A tyrosine on a strand of the target, a DUF2147 domain-containing protein from Terriglobus, stood out in this site: both helices of a 79-residue minibinder gathered around its ring. Every structure and outcome described here reflects a computed view of the interface, and none was measured in a laboratory.

Target sequence: MKYWIACAVLIAAPLAARAASPANAAGIWSTTGEVSGVSVVETCTFTQDADAKIAGSCLVDGKAYPTTGTVKEETVTWQHGGNYQGTDFIITYTGKLGTDGAITGTMGVDPFNVDGSFTSKKAAK

Starting binder: SEEIRRAYKELRRAFFIPMMRYMRLEGKYEDWKARLEAGEEIPGVSQETLREMEAVLREMEKTLRAMQEALRVLEELLQ

Here is the predicted structure of the unmutated complex.
């Protein structure tokens, strides 16, 4: 009678969450945002390397700021500095690239401990 | 003390807005100044416009310097 024992072992392979490829943040981005009632408007030009690291610059009120960042899945993070008469500060952007091609998220400015929100859209070539 | 630490954090936050407004106006002033010096005509912008902007920037800077000094004093009290 052992010929009729069908061991149907359903090996439920875990849905291996394949590590999603990093989004592509390379290009020219127009950013609008607000921190504590202050508008932030900038244009950033990014390159993205094989390690999903962002490099480039952001143009803010006619001045270019060296910019670096990273991409992990749909999350895009970048930062650039600023200086007021010897006082350094850093603006950090953390957002998600949506299916509409826009990046939306939050921004923070250290050491002032203020936060804001932003939207970045790819600029037309 | 906790009160001094709170005052320090609040003043540090309050510094951001006037600082950004100053930097933005200064950037516009430098851009317009350079363009006028290069012979460009900018509608509604004259040397009098630049002098007025400079005066506003100087007043804003006085306020920012006072805030920076207050921050420095608070920082020393927190040591």

That tyrosine was target Y84, and it met binder F15, M19, Y22 and M23 from helix 1, along with L64 and Q68 from helix 2. Target F89 and F112 extended the aromatic surface, which adjoined a nonpolar patch made of V35, V38, V109 and V114. Among the polar contacts, binder R13 reached the backbone of target N113, binder R24 reached target S39 and D61, and binder E61 reached target Q85. This starting binder served as the first working design.

## Round 1: G27N

With G27N on the binder, predicted affinity about matched that of the working design. The glycine in helix 1 had only grazed target D61, whereas asparagine reached far enough to rest against target K63. A contact with a flexible lysine may be worth little, particularly for an amide that water can satisfy equally well. G27 stayed.

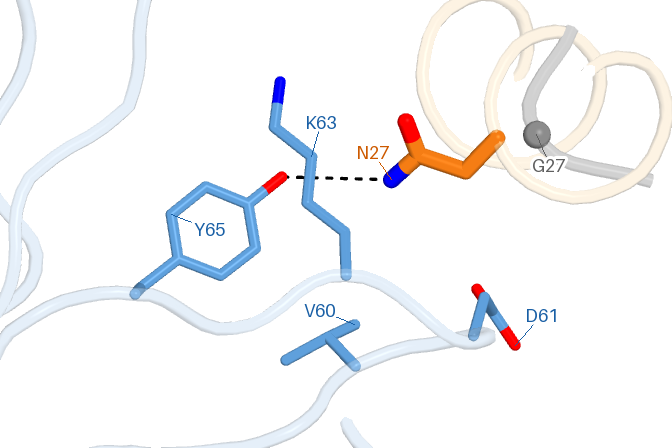
Binder G27N is shown with target V60, D61, K63 and Y65, the old residue in gray, the new one in orange and the target's residues in blue. Here and below, any dashes link polar atoms that lie close in one sampled model; the discussion ignores those that don't recur across predictions.

## Round 2: R12L

R12L came out a winner for predicted binding. The arginine in helix 1 had lain against target loop residues P111 and F112, and leucine kept those partners. Proline and phenylalanine side chains offer nothing to balance a positive charge, so a purely nonpolar neighbor plausibly suited them better. Binder R24 also gained a hydrogen bond to target S39, which may have contributed. R12L entered the working design.

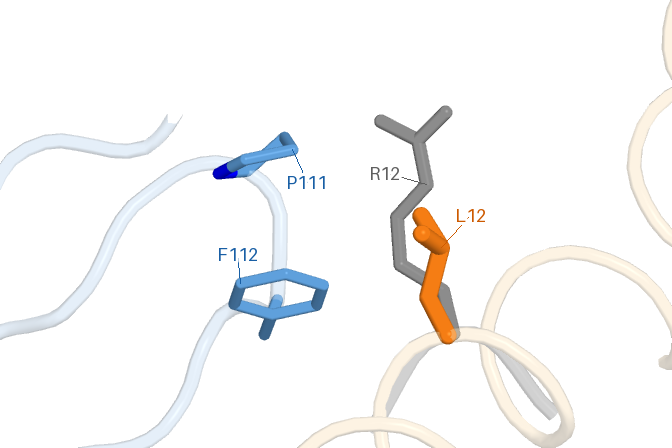
Binder R12L is shown beside target P111 and F112.

## Round 3: I17A

The I17A binder outperformed the working design in the prediction. Isoleucine in helix 1 had pressed against target S36 and V38, which alanine only brushed. Meanwhile, binder R21 settled against target V38, and binder R24 lost its recently gained hydrogen bond to S39. Trimming a bulky, beta-branched side chain may have let the helix sit more comfortably, and alanine also favors helical structure. I17A was carried forward with R12L.

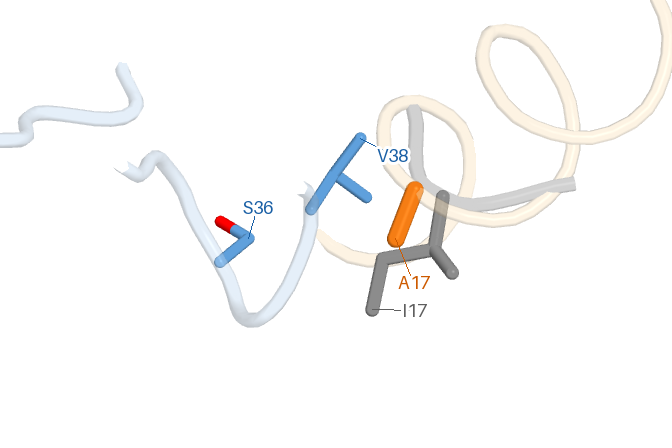
Binder I17A is shown beside target S36 and V38.

## Round 4: R13E

R13E seemed neutral for predicted binding. Arginine and glutamate at this helix 1 position both lay against target N113 and V114. Since reversing the charge made little difference, the contact probably relied on the aliphatic stem that the two side chains share. The working design kept R13.

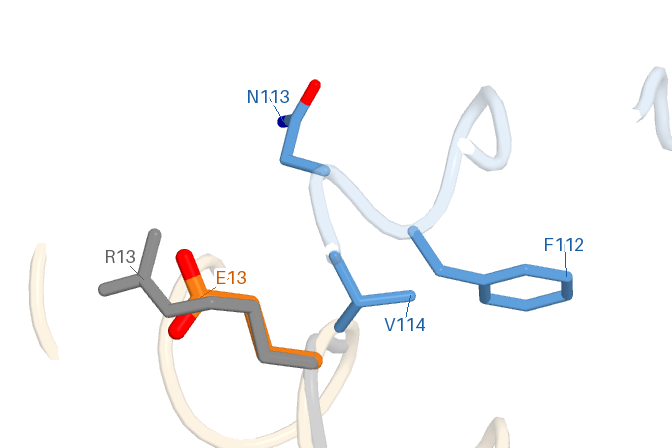
Binder R13E is shown with target F112, N113 and V114.

## Round 5: R24S

The prediction marked R24S as probably a neutral change. The arginine in helix 1 had formed a hydrogen bond to the backbone of target S39 and a salt bridge with target D61, while serine retained only a faint touch on D61. Exposed polar pairs often earn little because they replace good interactions with water, which could explain why these were dispensable. R24 was retained.

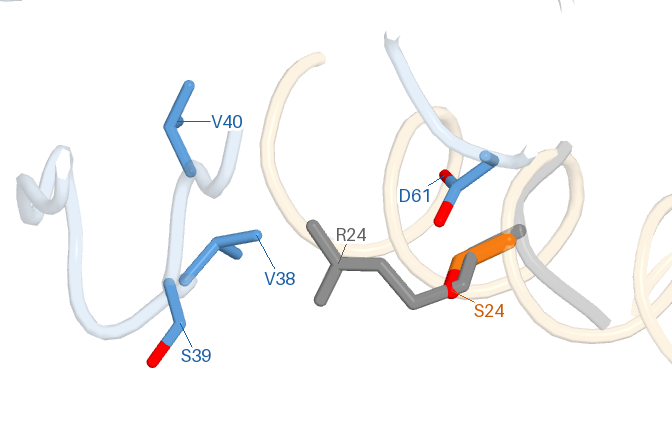
Binder R24S is shown with target V38, S39, V40 and D61.

## Round 6: F16I

With F16I on the binder, predicted affinity fell far below that of the working design. The phenylalanine in helix 1 had spread across target V35, V109, F112 and V114. With isoleucine, the binder could not be placed reliably, so there were no new contacts to interpret. A shorter side chain that branches near the backbone presumably could not cover the patch as the flat ring had. F16 remained.

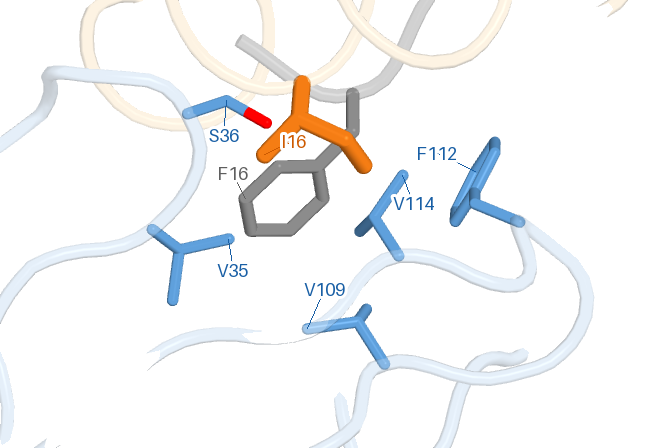
Binder F16I is shown with target V35, S36, V109, F112 and V114.

## Round 7: E61R

E61R counted as neutral for modelled binding. The glutamate in helix 2 had made a hydrogen bond to target Q85, whereas arginine merely skimmed target Y84 and Q85. The design tolerated both the lost bond and the opposite charge, suggesting that this pairing supplied little of the interface's stability. The replacement was not kept.

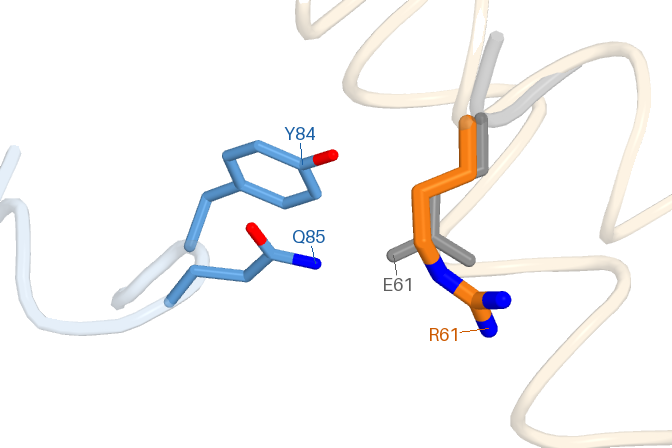
Binder E61R is shown beside target Y84 and Q85.

## Round 8: M19A

The M19A binder was predicted to underperform the working design by a wide margin. Methionine had reached from helix 1 into the aromatic cluster of target Y84, F89 and F112, but alanine reached only Y84. Binder R21 also lost its contact with target V38. The shortened side chain probably left unfilled space among the rings, a costly defect in a hydrophobic interface. M19 stayed.

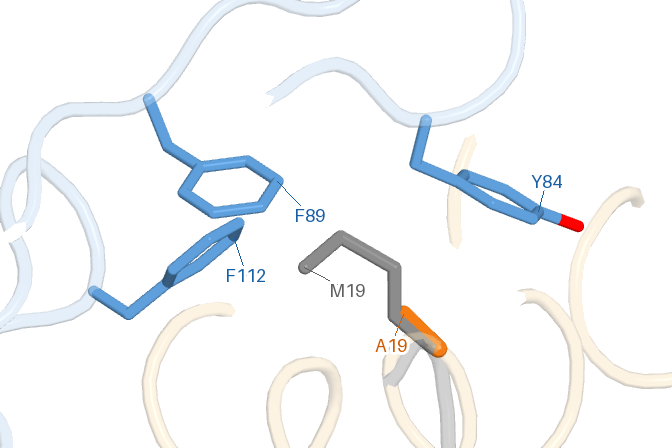
Binder M19A is shown with target Y84, F89 and F112.

## Round 9: E61S

With E61S on the binder, computed affinity was about level with the working design. Serine gave up the hydrogen bond to target Q85 and found no lasting partner. Contacts between binder M20 and target F89, and between binder R21 and target V38, also disappeared without an evident penalty. Together with E61R, this suggested that position 61 did not need to engage the target. E61 was left in place.

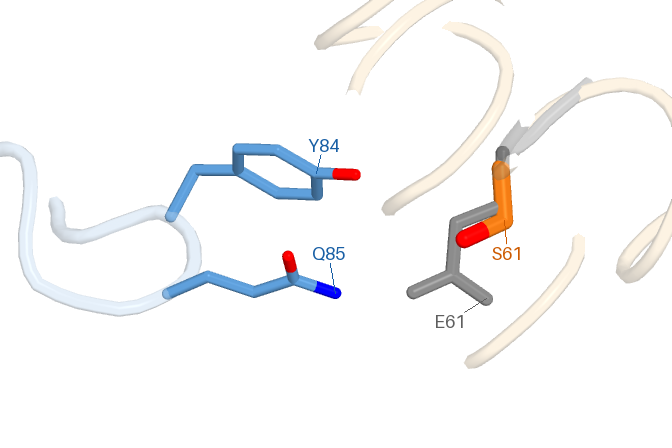
Binder E61S is shown with target Y84 and Q85.

## Round 10: M19L

M19L came out a loser for predicted binding. Leucine still met target Y84, F89 and F112, as methionine had, while target V38 gained a contact with binder F16 and lost one with binder R21. The list of partners therefore did not explain the decline. One reasonable inference is that forked leucine fitted between the rings less closely than methionine's flexible chain and polarizable sulfur. The working design kept methionine.

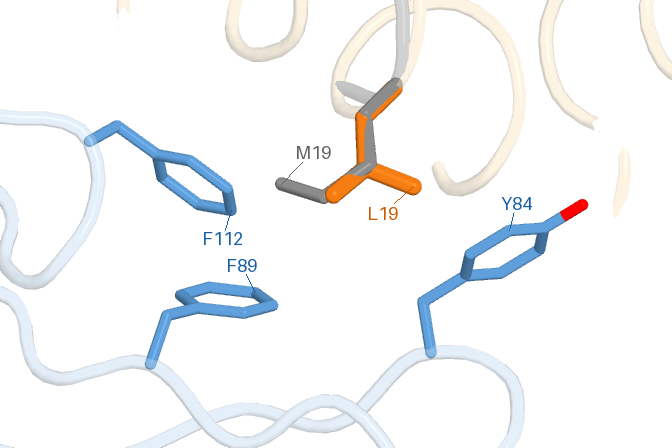
Binder M19L is shown with target Y84, F89 and F112.

## Round 11: M19G

The M19G binder fell far short of the working design in the prediction. Glycine removed the side chain that had touched target Y84, F89 and F112, and no trustworthy arrangement of the complex emerged. As with alanine, the aromatic cluster was probably left unfilled, and glycine's backbone freedom may also have loosened helix 1. The replacement was set aside.

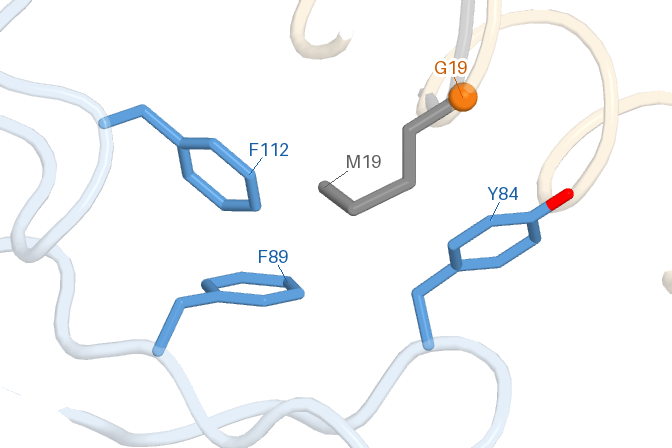
Binder M19G is shown with target Y84, F89 and F112.

## Round 12: F16L

F16L seemed to hurt predicted binding. Leucine preserved the ring's contacts with target V35, V109, F112 and V114, while binder M20 shifted from target F89 to V35 and V38. The penalty was milder than with isoleucine, but neither aliphatic residue equalled phenylalanine. Both results were consistent with a patch that rewards a broad aromatic face, perhaps partly through ring contact with target F112. F16 was retained.

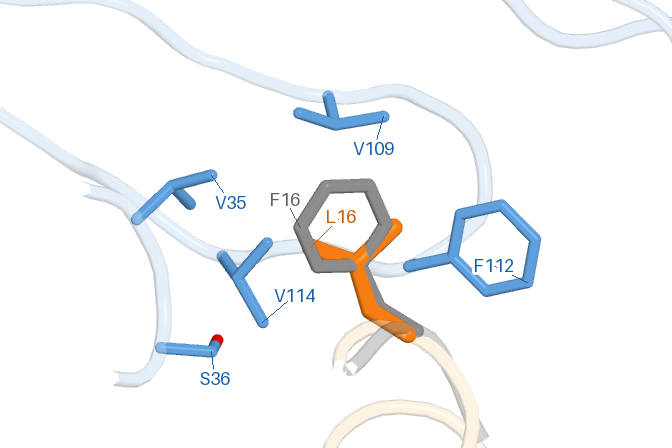
Binder F16L is shown with target V35, S36, V109, F112 and V114.

## Round 13: M19Y

With M19Y on the binder, predicted affinity dropped steeply relative to the working design. Methionine had nestled among target Y84, F89 and F112, but the tyrosine variant's placement was too uncertain to assign contacts. A rigid ring may have been too bulky for that space, and burying its hydroxyl without a partner would have added a further cost. The working design was unchanged.

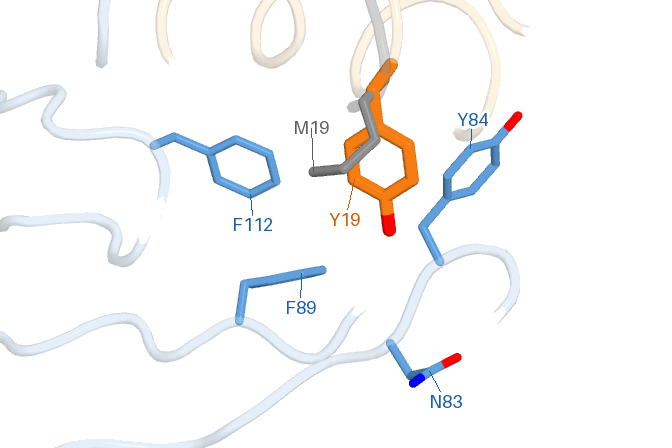
Binder M19Y is shown with target N83, Y84, F89 and F112.

## Round 14: M19F

M19F was a heavy loser for modelled binding. Phenylalanine kept contact with target Y84, F89 and F112, but its surroundings rearranged. Binder M20 moved from target F89 to V38, binder R21 left V38, and binder E61 lost its hydrogen bond to target Q85.

The same contacts had been lost harmlessly with E61S, so here they were more likely signs of a poor fit than its cause. With smaller, branched and aromatic residues all faring worse, position 19 appeared to require methionine's particular shape. M19 stayed.

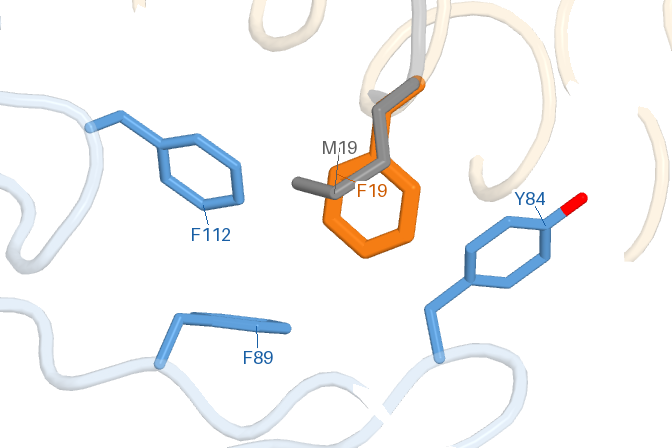
Binder M19F is shown with target Y84, F89 and F112.

## Round 15: F15Y

The F15Y binder was predicted to underperform the working design. Both rings at this helix 1 position rested against target Y84 and F112, and the variant even added a hydrogen bond between binder Q68 and target Q85. The contacts alone did not account for the loss, although the added hydroxyl may have been poorly solvated near the target's rings. F15 remained.

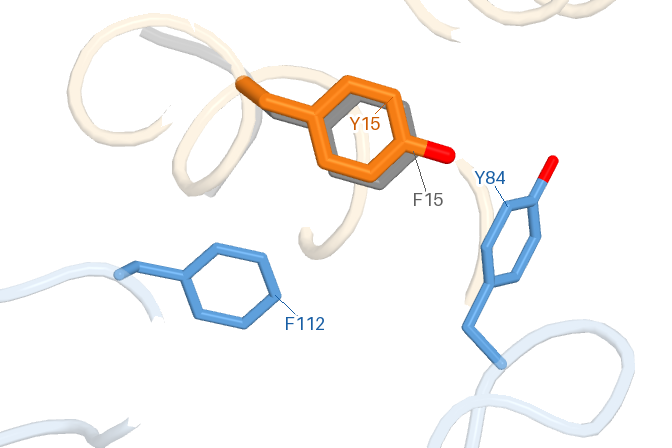
Binder F15Y is shown beside target Y84 and F112.

## Round 16: G27A

G27A seemed to help predicted binding. In the working design, the glycine had no persistent contact with the target, and alanine added only a glancing one with target D61. So little contact hardly explained the gain. Stabilization of helix 1 was a likelier reason, since alanine favors a helix much more than either glycine or the asparagine that had made no difference earlier. G27A joined R12L and I17A.

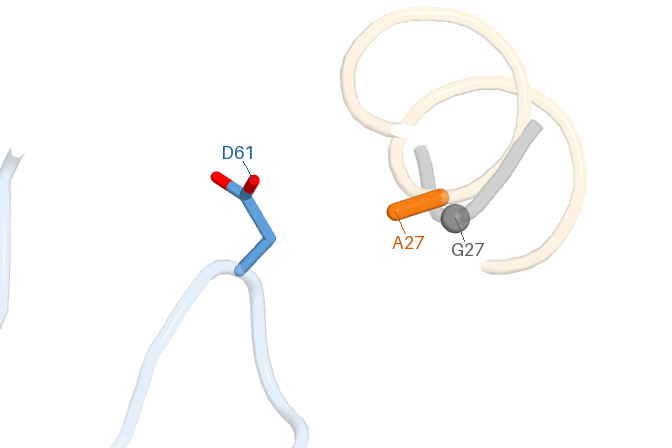
Binder G27A is shown beside target D61.

## Round 17: V56T

By the prediction, V56T was probably a neutral change. Neither valine nor threonine at this helix 2 position maintained contact with the target. The two have similar size and branching, so the binder presumably accommodated the hydroxyl without disturbing its binding face. V56 was kept.

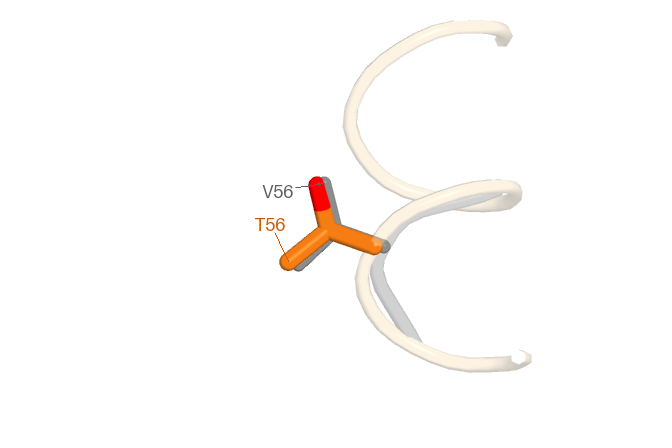
Binder V56T is shown with no target residue near enough to be drawn.

## The final design

The best design of the series was R12L/I17A/G27A, whose predicted binding was far better than that of the start and whose interface was modelled with confidence.

Final binder: SEEIRRAYKELLRAFFAPMMRYMRLEAKYEDWKARLEAGEEIPGVSQETLREMEAVLREMEKTLRAMQEALRVLEELLQ

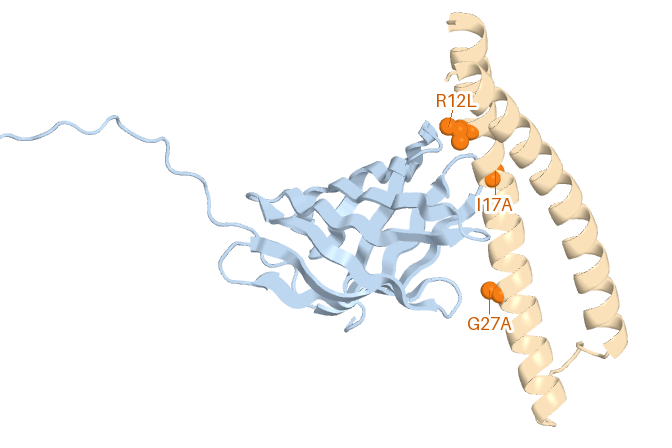
The whole final complex is shown with the target in pale blue, the binder in pale orange and the side chains changed by R12L/I17A/G27A as orange spheres.

## What the target wants

The predictions favored a helix that presented closely fitting nonpolar side chains to target Y84, F89, F112 and the adjoining valines. Binder positions 16 and 19 appeared to carry the interface, with phenylalanine preferred at 16 to cover the valine-rich patch and methionine at 19 to fit among the rings. Position 15 preferred phenylalanine to tyrosine. Binder Y22, M23 and L64 also surrounded target Y84, but their preferences went untested.

Around that core, the predictions favored leucine at 12 beside target F112, and small, helix-forming alanine at 17 and 27. The charged residues at 13, 24 and 61 tolerated the individual replacements tried, even where a hydrogen bond or salt bridge was lost. The changes to avoid were an aliphatic side chain at 16, a hydroxyl on the ring at 15, and a smaller, branched or aromatic residue at 19.